# Side-chain choices in a minibinder against an ADP-ribosylglycohydrolase

The target was a Cyclobacteriaceae protein annotated as an ADP-ribosylglycohydrolase, possibly a single domain of it.

Target sequence: MEEQQYCPICEQEVHYSSRYPKHLCSSCMDLCSDAEGRPLAFYNISIIGHGCQGEYKDTGERYAGDTCYVKGILCKAEEHHFGGIVVEVV

The binder was a helical miniprotein of 91 residues.

Starting sequence: SVEELSEKEIREIAEEILKIIRRLVLKYYEKYGGLSKEEVIRLLDEWERETRGNPALKPQLVENMSKYGKGLSDEEIGRLFLERIKEEARD

Predicted complex (target, then binder):
Amino acid sequence: MEEQQYCPICEQEVHYSSRYPKHLCSSCMDLCSDAEGRPLAFYNISIIGHGCQGEYKDTGERYAGDTCYVKGILCKAEEHHFGGIVVEVV
Amino acid sequence: SVEELSEKEIREIAEEILKIIRRLVLKYYEKYGGLSKEEVIRLLDEWERETRGNPALKPQLVENMSKYGKGLSDEEIGRLFLERIKEEARD
């Protein structure tokens, strides 16, 4: 039995996750930026995940942090349960 | 990296990876202990359900396997994912 859940940024339907009640859809995750608006992406660091490392999309330079912004809303990236990356509204 | 694959190809590869991980974890969980079969199945079901339902996770699974899976045996893969499942079971 599945419950309904919506991206907190754009209200698009996302899969239900009790562990990540505020997770963003993939489209909104693509809009992550730092506080100055530079685009960011976040990656795991091993086969089983074990981390969440940010990078600036335009240069590949390491981003030292796990917070980001999507459409002006503060979010946090973290490693997803069993690997992968999830971003939630703070 | 996986940027040259189509969205359909990524979904298909991710499904094969999920099946492989499930098979290997179930093959080796008794050897390394710590969880019952029922617990392993429940956690694998949860992970697979979340990965299948969230389009953002499938490309990441494919990328992680591509970047970090080279040189690992079937048993090493099963052990590492079992280890990860054990970590998550404590939460």

The site on the target included two loops, Asn44 to His50 and His81 to Phe82, along with neighbouring strands and a helix. All structures and changes in binding were computed, and none was confirmed by measurement. Mutations always refer to the binder, whose starting form could not be placed reliably on the target.

## 1. Trp47Phe, Asn64Asp and Ile85Leu

For binding to the target, Trp47Phe, Asn64Asp and Ile85Leu together were predicted to be detrimental. They altered helices 2, 3 and 4 respectively, but neither design had a trustworthy pose, so contacts could not explain the decline.

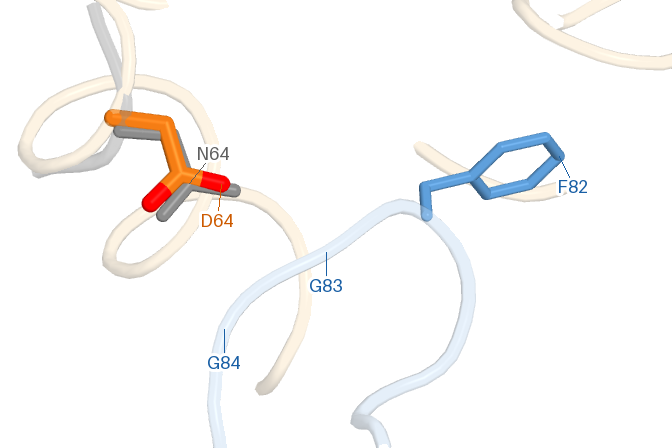
Asn64Asp near target Phe82, Gly83 and Gly84, with the old binder laid onto the new pose, the old side chain gray, the new one orange and target residues blue. Dashes in these pictures mark polar contacts in a single prediction; the text follows the consensus of the predictions, so the two can differ.

## 2. Asp91Glu

The next change was Asp91Glu, and the computed verdict was neutral for binding. Lengthening the binder's last side chain preserved its charge and left the pose unresolved.

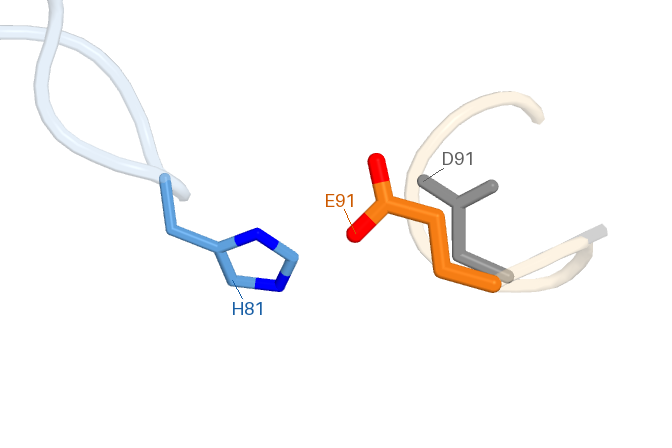
Asp91Glu near target His81, with the old binder laid onto the new pose.

## 3. Glu63Phe

With Glu63Phe in the binder, predicted binding held steady. The new ring on helix 3 rested against target Tyr43, but gaining a definite contact brought no clear advantage. The starting sequence remained the best design so far.

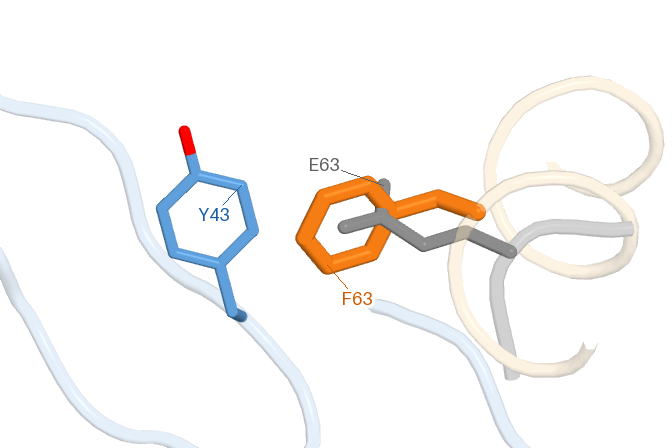
Glu63Phe beside target Tyr43.

## 4. Glu50Met and Lys67Arg

For the Glu50Met and Lys67Arg variant, predicted affinity rose, and a credible pose appeared. Met50 on helix 2 lay against target Phe82, a good match of flexible nonpolar chain and aromatic ring. Arg67 on helix 3 leaned on target Tyr43 and formed a salt bridge with target Glu55. Either mutation could have supplied the gain, and both were carried forward.

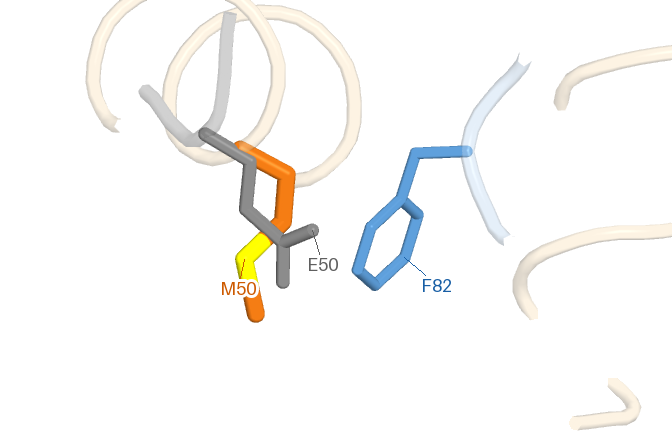
Glu50Met beside target Phe82, with the old binder laid onto the new pose.

## 5. Gln60Asn and Asn64Gln

The Gln60Asn and Asn64Gln mutant was expected to bind far less avidly than the best design so far. On helix 3, Gln60 had touched target Gly84 and hydrogen-bonded to the backbone of target Ile85, while Asn64 had bonded to target Asn44. The pose became uncertain although both residues remained amides, suggesting that length mattered at one or both positions.

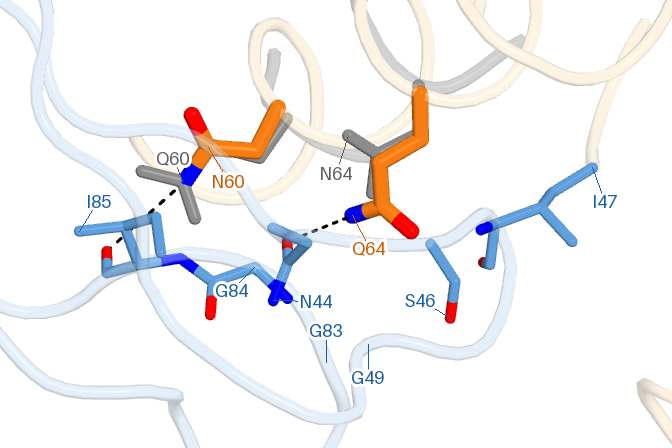
Asn64Gln and Gln60Asn with target Asn44, Ile47, Gly84 and Ile85.

## 6. Tyr68Ala and Glu88Gly

The prediction for Tyr68Ala with Glu88Gly was a loss in affinity. Tyr68 on helix 3 had covered target Asn44 through Ile47 and bonded to that loop's backbone, whereas alanine reached only target Ser46 and Ile47. On helix 4, Gly88 largely gave up contact with target Phe82, and Arg84 lost polar links to target His50 and Glu79. Either truncation may have contributed.

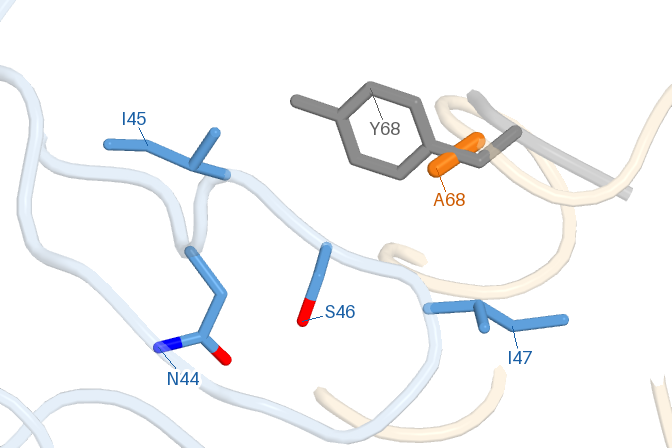
Tyr68Ala beside target Asn44, Ile45, Ser46 and Ile47.

## 7. Leu57Glu and Leu80Ile

For modelled binding, Leu57Glu with Leu80Ile was strongly detrimental. Leu57 on helix 3 had sat against target His80, while Leu80 on helix 4 had only grazed target Ile47 and Ile48. No reliable pose remained. Putting a charge into a packed position was a plausible cause, though the two mutations were not separated.

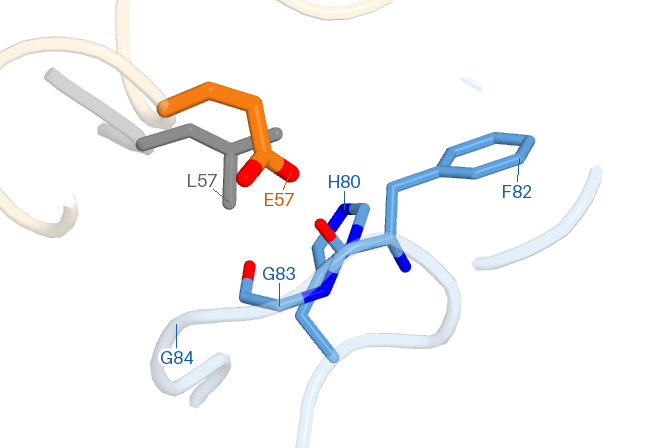
Leu57Glu with target His80, Phe82, Gly83 and Gly84.

## 8. Arg84Tyr and Glu87Tyr

This variant combined Arg84Tyr and Glu87Tyr, and was computed to be highly destabilizing for binding. From helix 4, Arg84 had bonded to the backbone of target Ile48 and His81 and paired with target Glu79. Both original residues had also hydrogen-bonded to target His50. Two uncharged rings probably could not reproduce this network, and the binder's placement became doubtful.

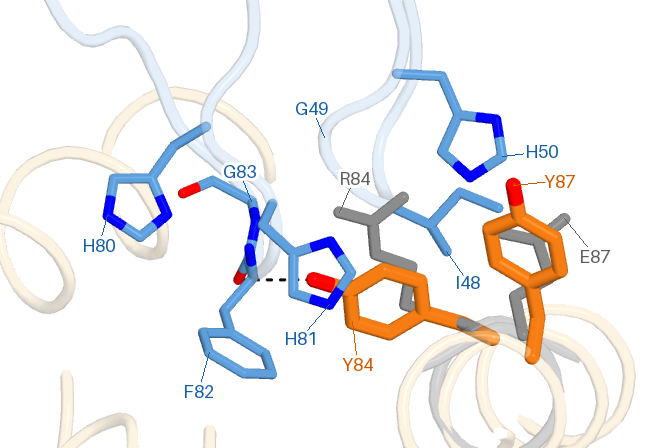
Arg84Tyr and Glu87Tyr with target Ile48, His50, His81 and Phe82.

## 9. Arg84Val, Glu88Gln and Asp91Pro

With Arg84Val, Glu88Gln and Asp91Pro in the binder, predicted binding worsened sharply, leaving no dependable pose. Glu88 had contacted target Phe82, and Asp91 target His81. Valine lacks arginine's reach and charge, so suspicion again fell on position 84, although it was never changed alone.

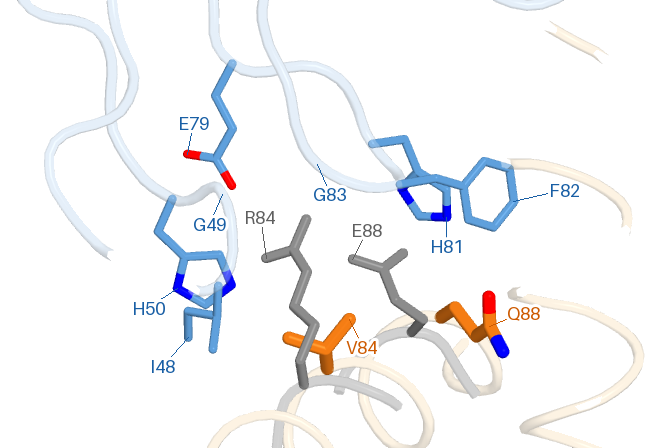
Arg84Val and Glu88Gln with target Ile48, His50, Glu79, His81 and Phe82.

## 10. Leu57Phe

For the Leu57Phe variant, predicted affinity fell relative to the best design so far. Leucine had met target His80, but phenylalanine met target Gly83 instead. Since both side chains are hydrophobic, shape appeared to matter here as well as polarity.

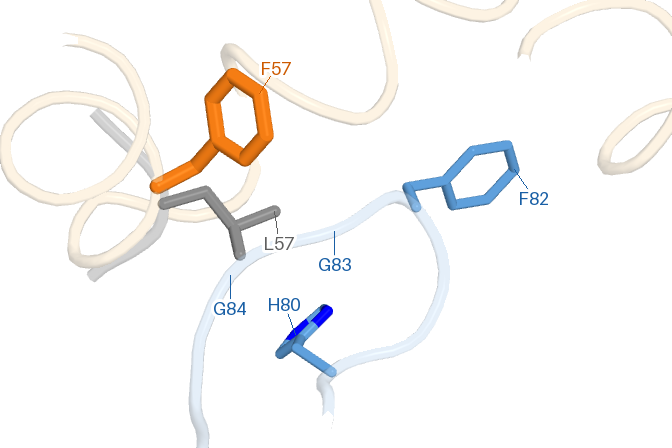
Leu57Phe with target His80, Phe82, Gly83 and Gly84.

## 11. Arg67Phe

The Arg67Phe mutant was expected to bind much less avidly, and it could not be positioned with confidence. Arginine had offered both a long surface for target Tyr43 and a positive charge for target Glu55. Phenylalanine could at most replace the packing, which suggested that the salt bridge mattered.

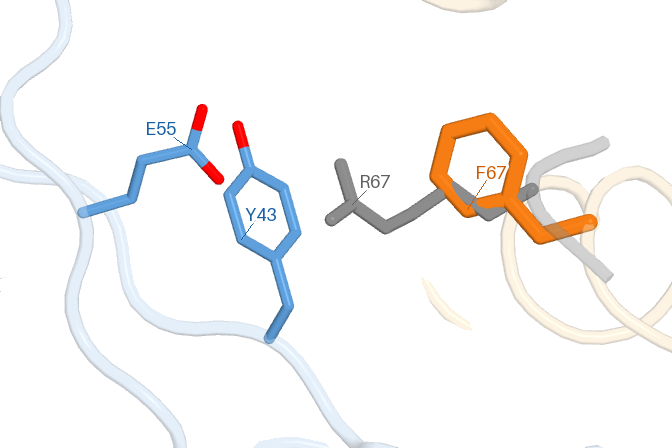
Arg67Phe with target Tyr43 and Glu55.

## 12. Trp47Met, Glu63Ile and Ile85Leu

The prediction for Trp47Met, Glu63Ile and Ile85Leu was a large gain in affinity. Binder Trp47 had only brushed target Phe82, and binder Ile85 had made no consistent contact. Now Met47, Leu85 and the unchanged Glu46 all pressed against that ring. Ile63 kept the contact with target Tyr43 using a nonpolar side chain. Elsewhere, Met50 reached target His81 and Ala56 reached target Ser26, while Gln60 and Arg84 lost hydrogen bonds.

Better enclosure of target Phe82 plausibly outweighed those losses. No single mutation could take the credit, and Ile85Leu had also been part of the unfavorable first variant. All three were carried forward.

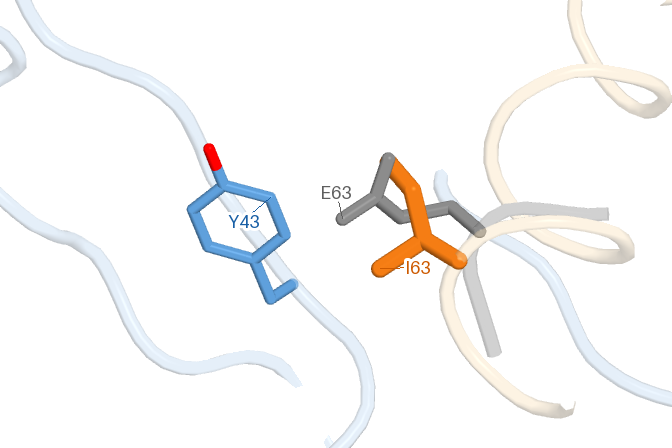
Glu63Ile beside target Tyr43.

## 13. Glu46Asp and Gln60Met

Glu46Asp with Gln60Met was predicted to be severely detrimental to binding. The shorter Asp46 on helix 2 hardly reached target Phe82, and Met60 kept target Gly84 and Ile85 but lost target Tyr43 and Asn44. Binder Met50, Ala56 and Leu85 also shed contacts, suggesting a wider loosening that a new bond from Asn54 to target His80 did not offset.

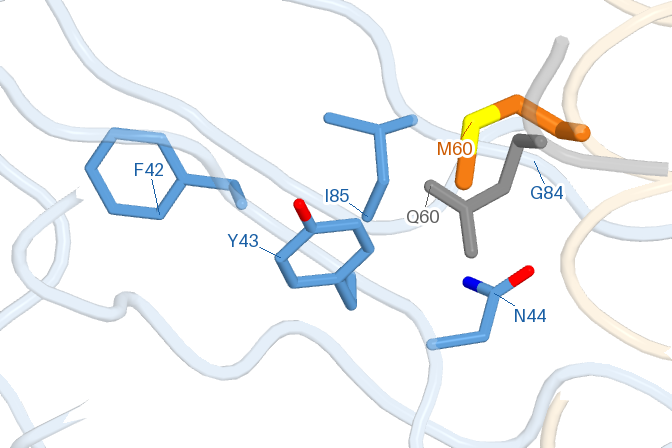
Gln60Met with target Tyr43, Asn44, Gly84 and Ile85.

## 14. Glu87Val and Glu88Arg

Here the changes were Glu87Val and Glu88Arg, and the computed verdict was strongly destabilizing for binding. Glu87 had hydrogen-bonded to target His50, and Glu88 to target His81 and the backbone of target Phe82. Val87 made no lasting contact, and Arg88 merely rested on target Phe82. These histidines seemed to prefer acidic partners that accept hydrogen bonds.

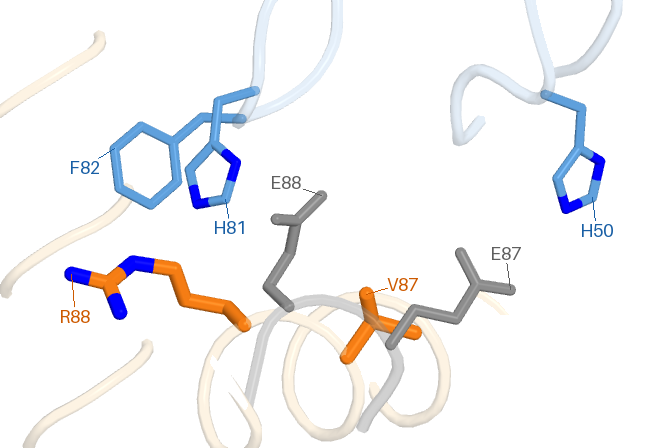
Glu88Arg and Glu87Val with target His50, His81 and Phe82.

## 15. Pro59Lys

With Pro59Lys in the binder, predicted binding improved. The proline on helix 3 had no stable partner, whereas lysine formed a salt bridge with target Asp30. Nearby, Ala56 gained contact with target Met29, although Gln60 withdrew from target Tyr43 and Asn44. The added charge pair was the likeliest explanation, and Lys59 was carried forward.

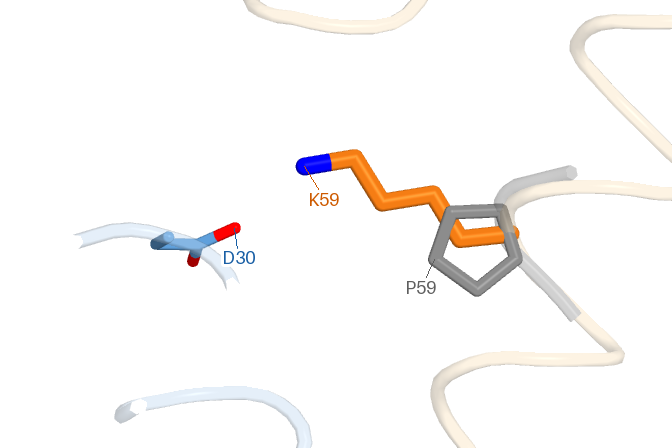
Pro59Lys beside target Asp30.

## 16. Asn54Arg and Ala56Ser

For the Asn54Arg and Ala56Ser variant, computed affinity stayed about level. In a binder loop, Arg54 traded asparagine's hydrogen bond with target His15 for one with target His80, and also touched target His23. Ser56 kept target Met29 but lost target Ser26, and the Lys59 salt bridge disappeared. Gains and losses may have cancelled, and neither mutation was kept.

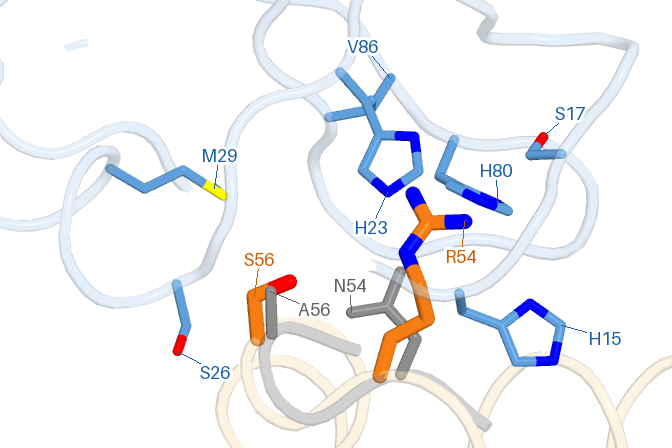
Asn54Arg and Ala56Ser with target His15, His23, Ser26, Met29 and His80.

## 17. Glu46Asn, Arg67Ile and Glu87Lys

The Glu46Asn, Arg67Ile and Glu87Lys mutant was expected to bind far more weakly than the best design so far. Asn46 let go of target Phe82, Ile67 engaged neither target Tyr43 nor Glu55, and Lys87 only skimmed target His50, without the former hydrogen bond. With several regions disturbed at once, the cost could not be apportioned.

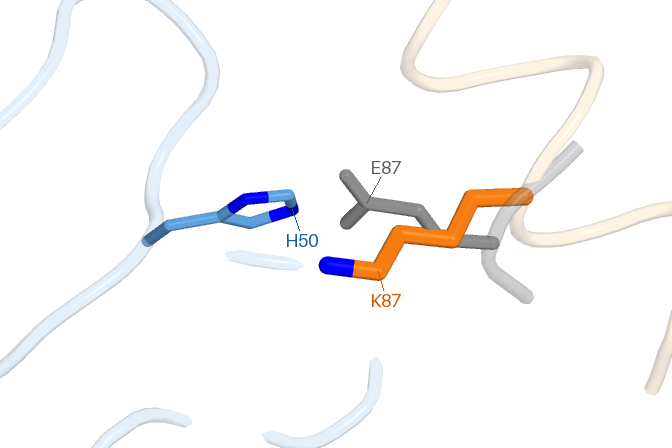
Glu87Lys beside target His50.

## 18. Asn54Arg and Phe81Tyr

The prediction for Asn54Arg with Phe81Tyr was no real difference in affinity. Tyr81 on helix 4 preserved phenylalanine's packing against target Ile47 and Ile48 and added a bond to the backbone of target Ile47. Arg54 switched partners as before, and the Lys59 salt bridge again vanished, perhaps offsetting any benefit. Neither mutation was retained.

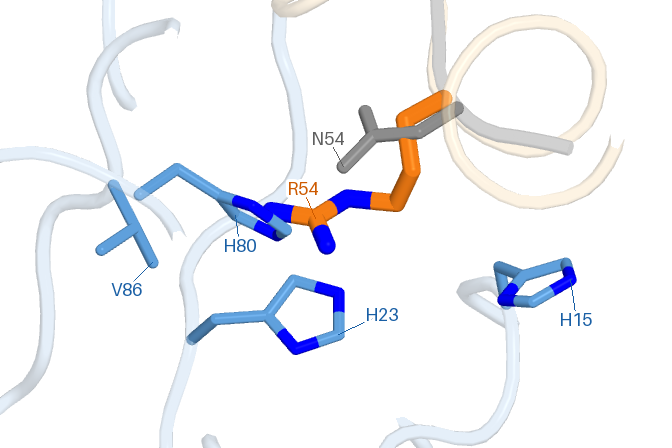
Asn54Arg with target His15, His23, His80 and Val86.

## 19. Phe81Leu

For binding to the target, Phe81Leu was predicted to be detrimental. Phenylalanine had spanned target Ile47 and Ile48, but leucine touched only the latter. Covering both apparently took the breadth of an aromatic ring, which tyrosine had also provided.

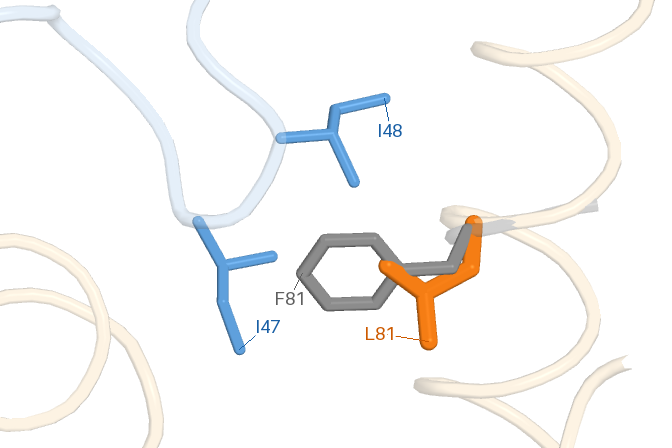
Phe81Leu with target Ile47 and Ile48.

## What this target wanted from a binder

The best design overall was variant 15, carrying Trp47Met, Glu50Met, Pro59Lys, Glu63Ile, Lys67Arg and Ile85Leu. It had a confidently modelled interface and was predicted to bind far better than the start.

Final sequence: SVEELSEKEIREIAEEILKIIRRLVLKYYEKYGGLSKEEVIRLLDEMERMTRGNPALKKQLVINMSRYGKGLSDEEIGRLFLERLKEEARD

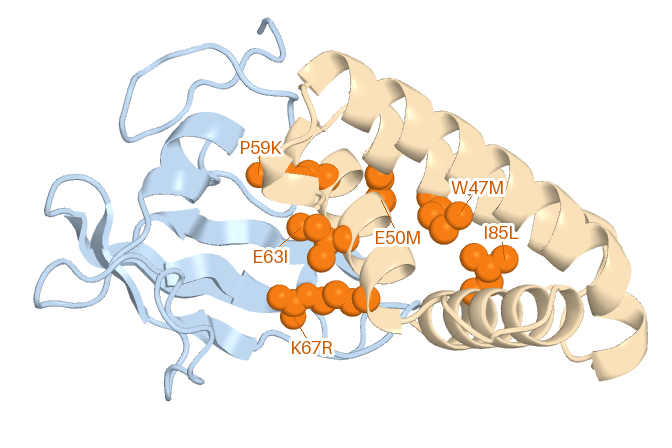
The final complex, with the target pale blue, the binder pale orange and side chains that differ from the start as orange spheres.

The predictions favored close nonpolar packing: binder Met47, Met50 and Leu85 around target Phe82, Leu57 against target His80, and Ile63 against target Tyr43. Aromatic side chains at binder positions 68 and 81 suited the target's isoleucine-rich loop.

They also favored matched polar partners: Lys59, Arg67 and Arg84 opposite target Asp30, Glu55 and Glu79, and Glu87 and Glu88 opposite target His50 and His81. Binder Glu46, Gln60 and Asn64 appeared best left unchanged.

Single mutations gave the clearest evidence, at binder positions 57, 59, 67 and 81, while the other preferences rested on combined changes. The predictions argued against removing the paired charges, shrinking the aromatics at 68 and 81, resizing the amides at 60 and 64, or putting a charge or a ring at 57.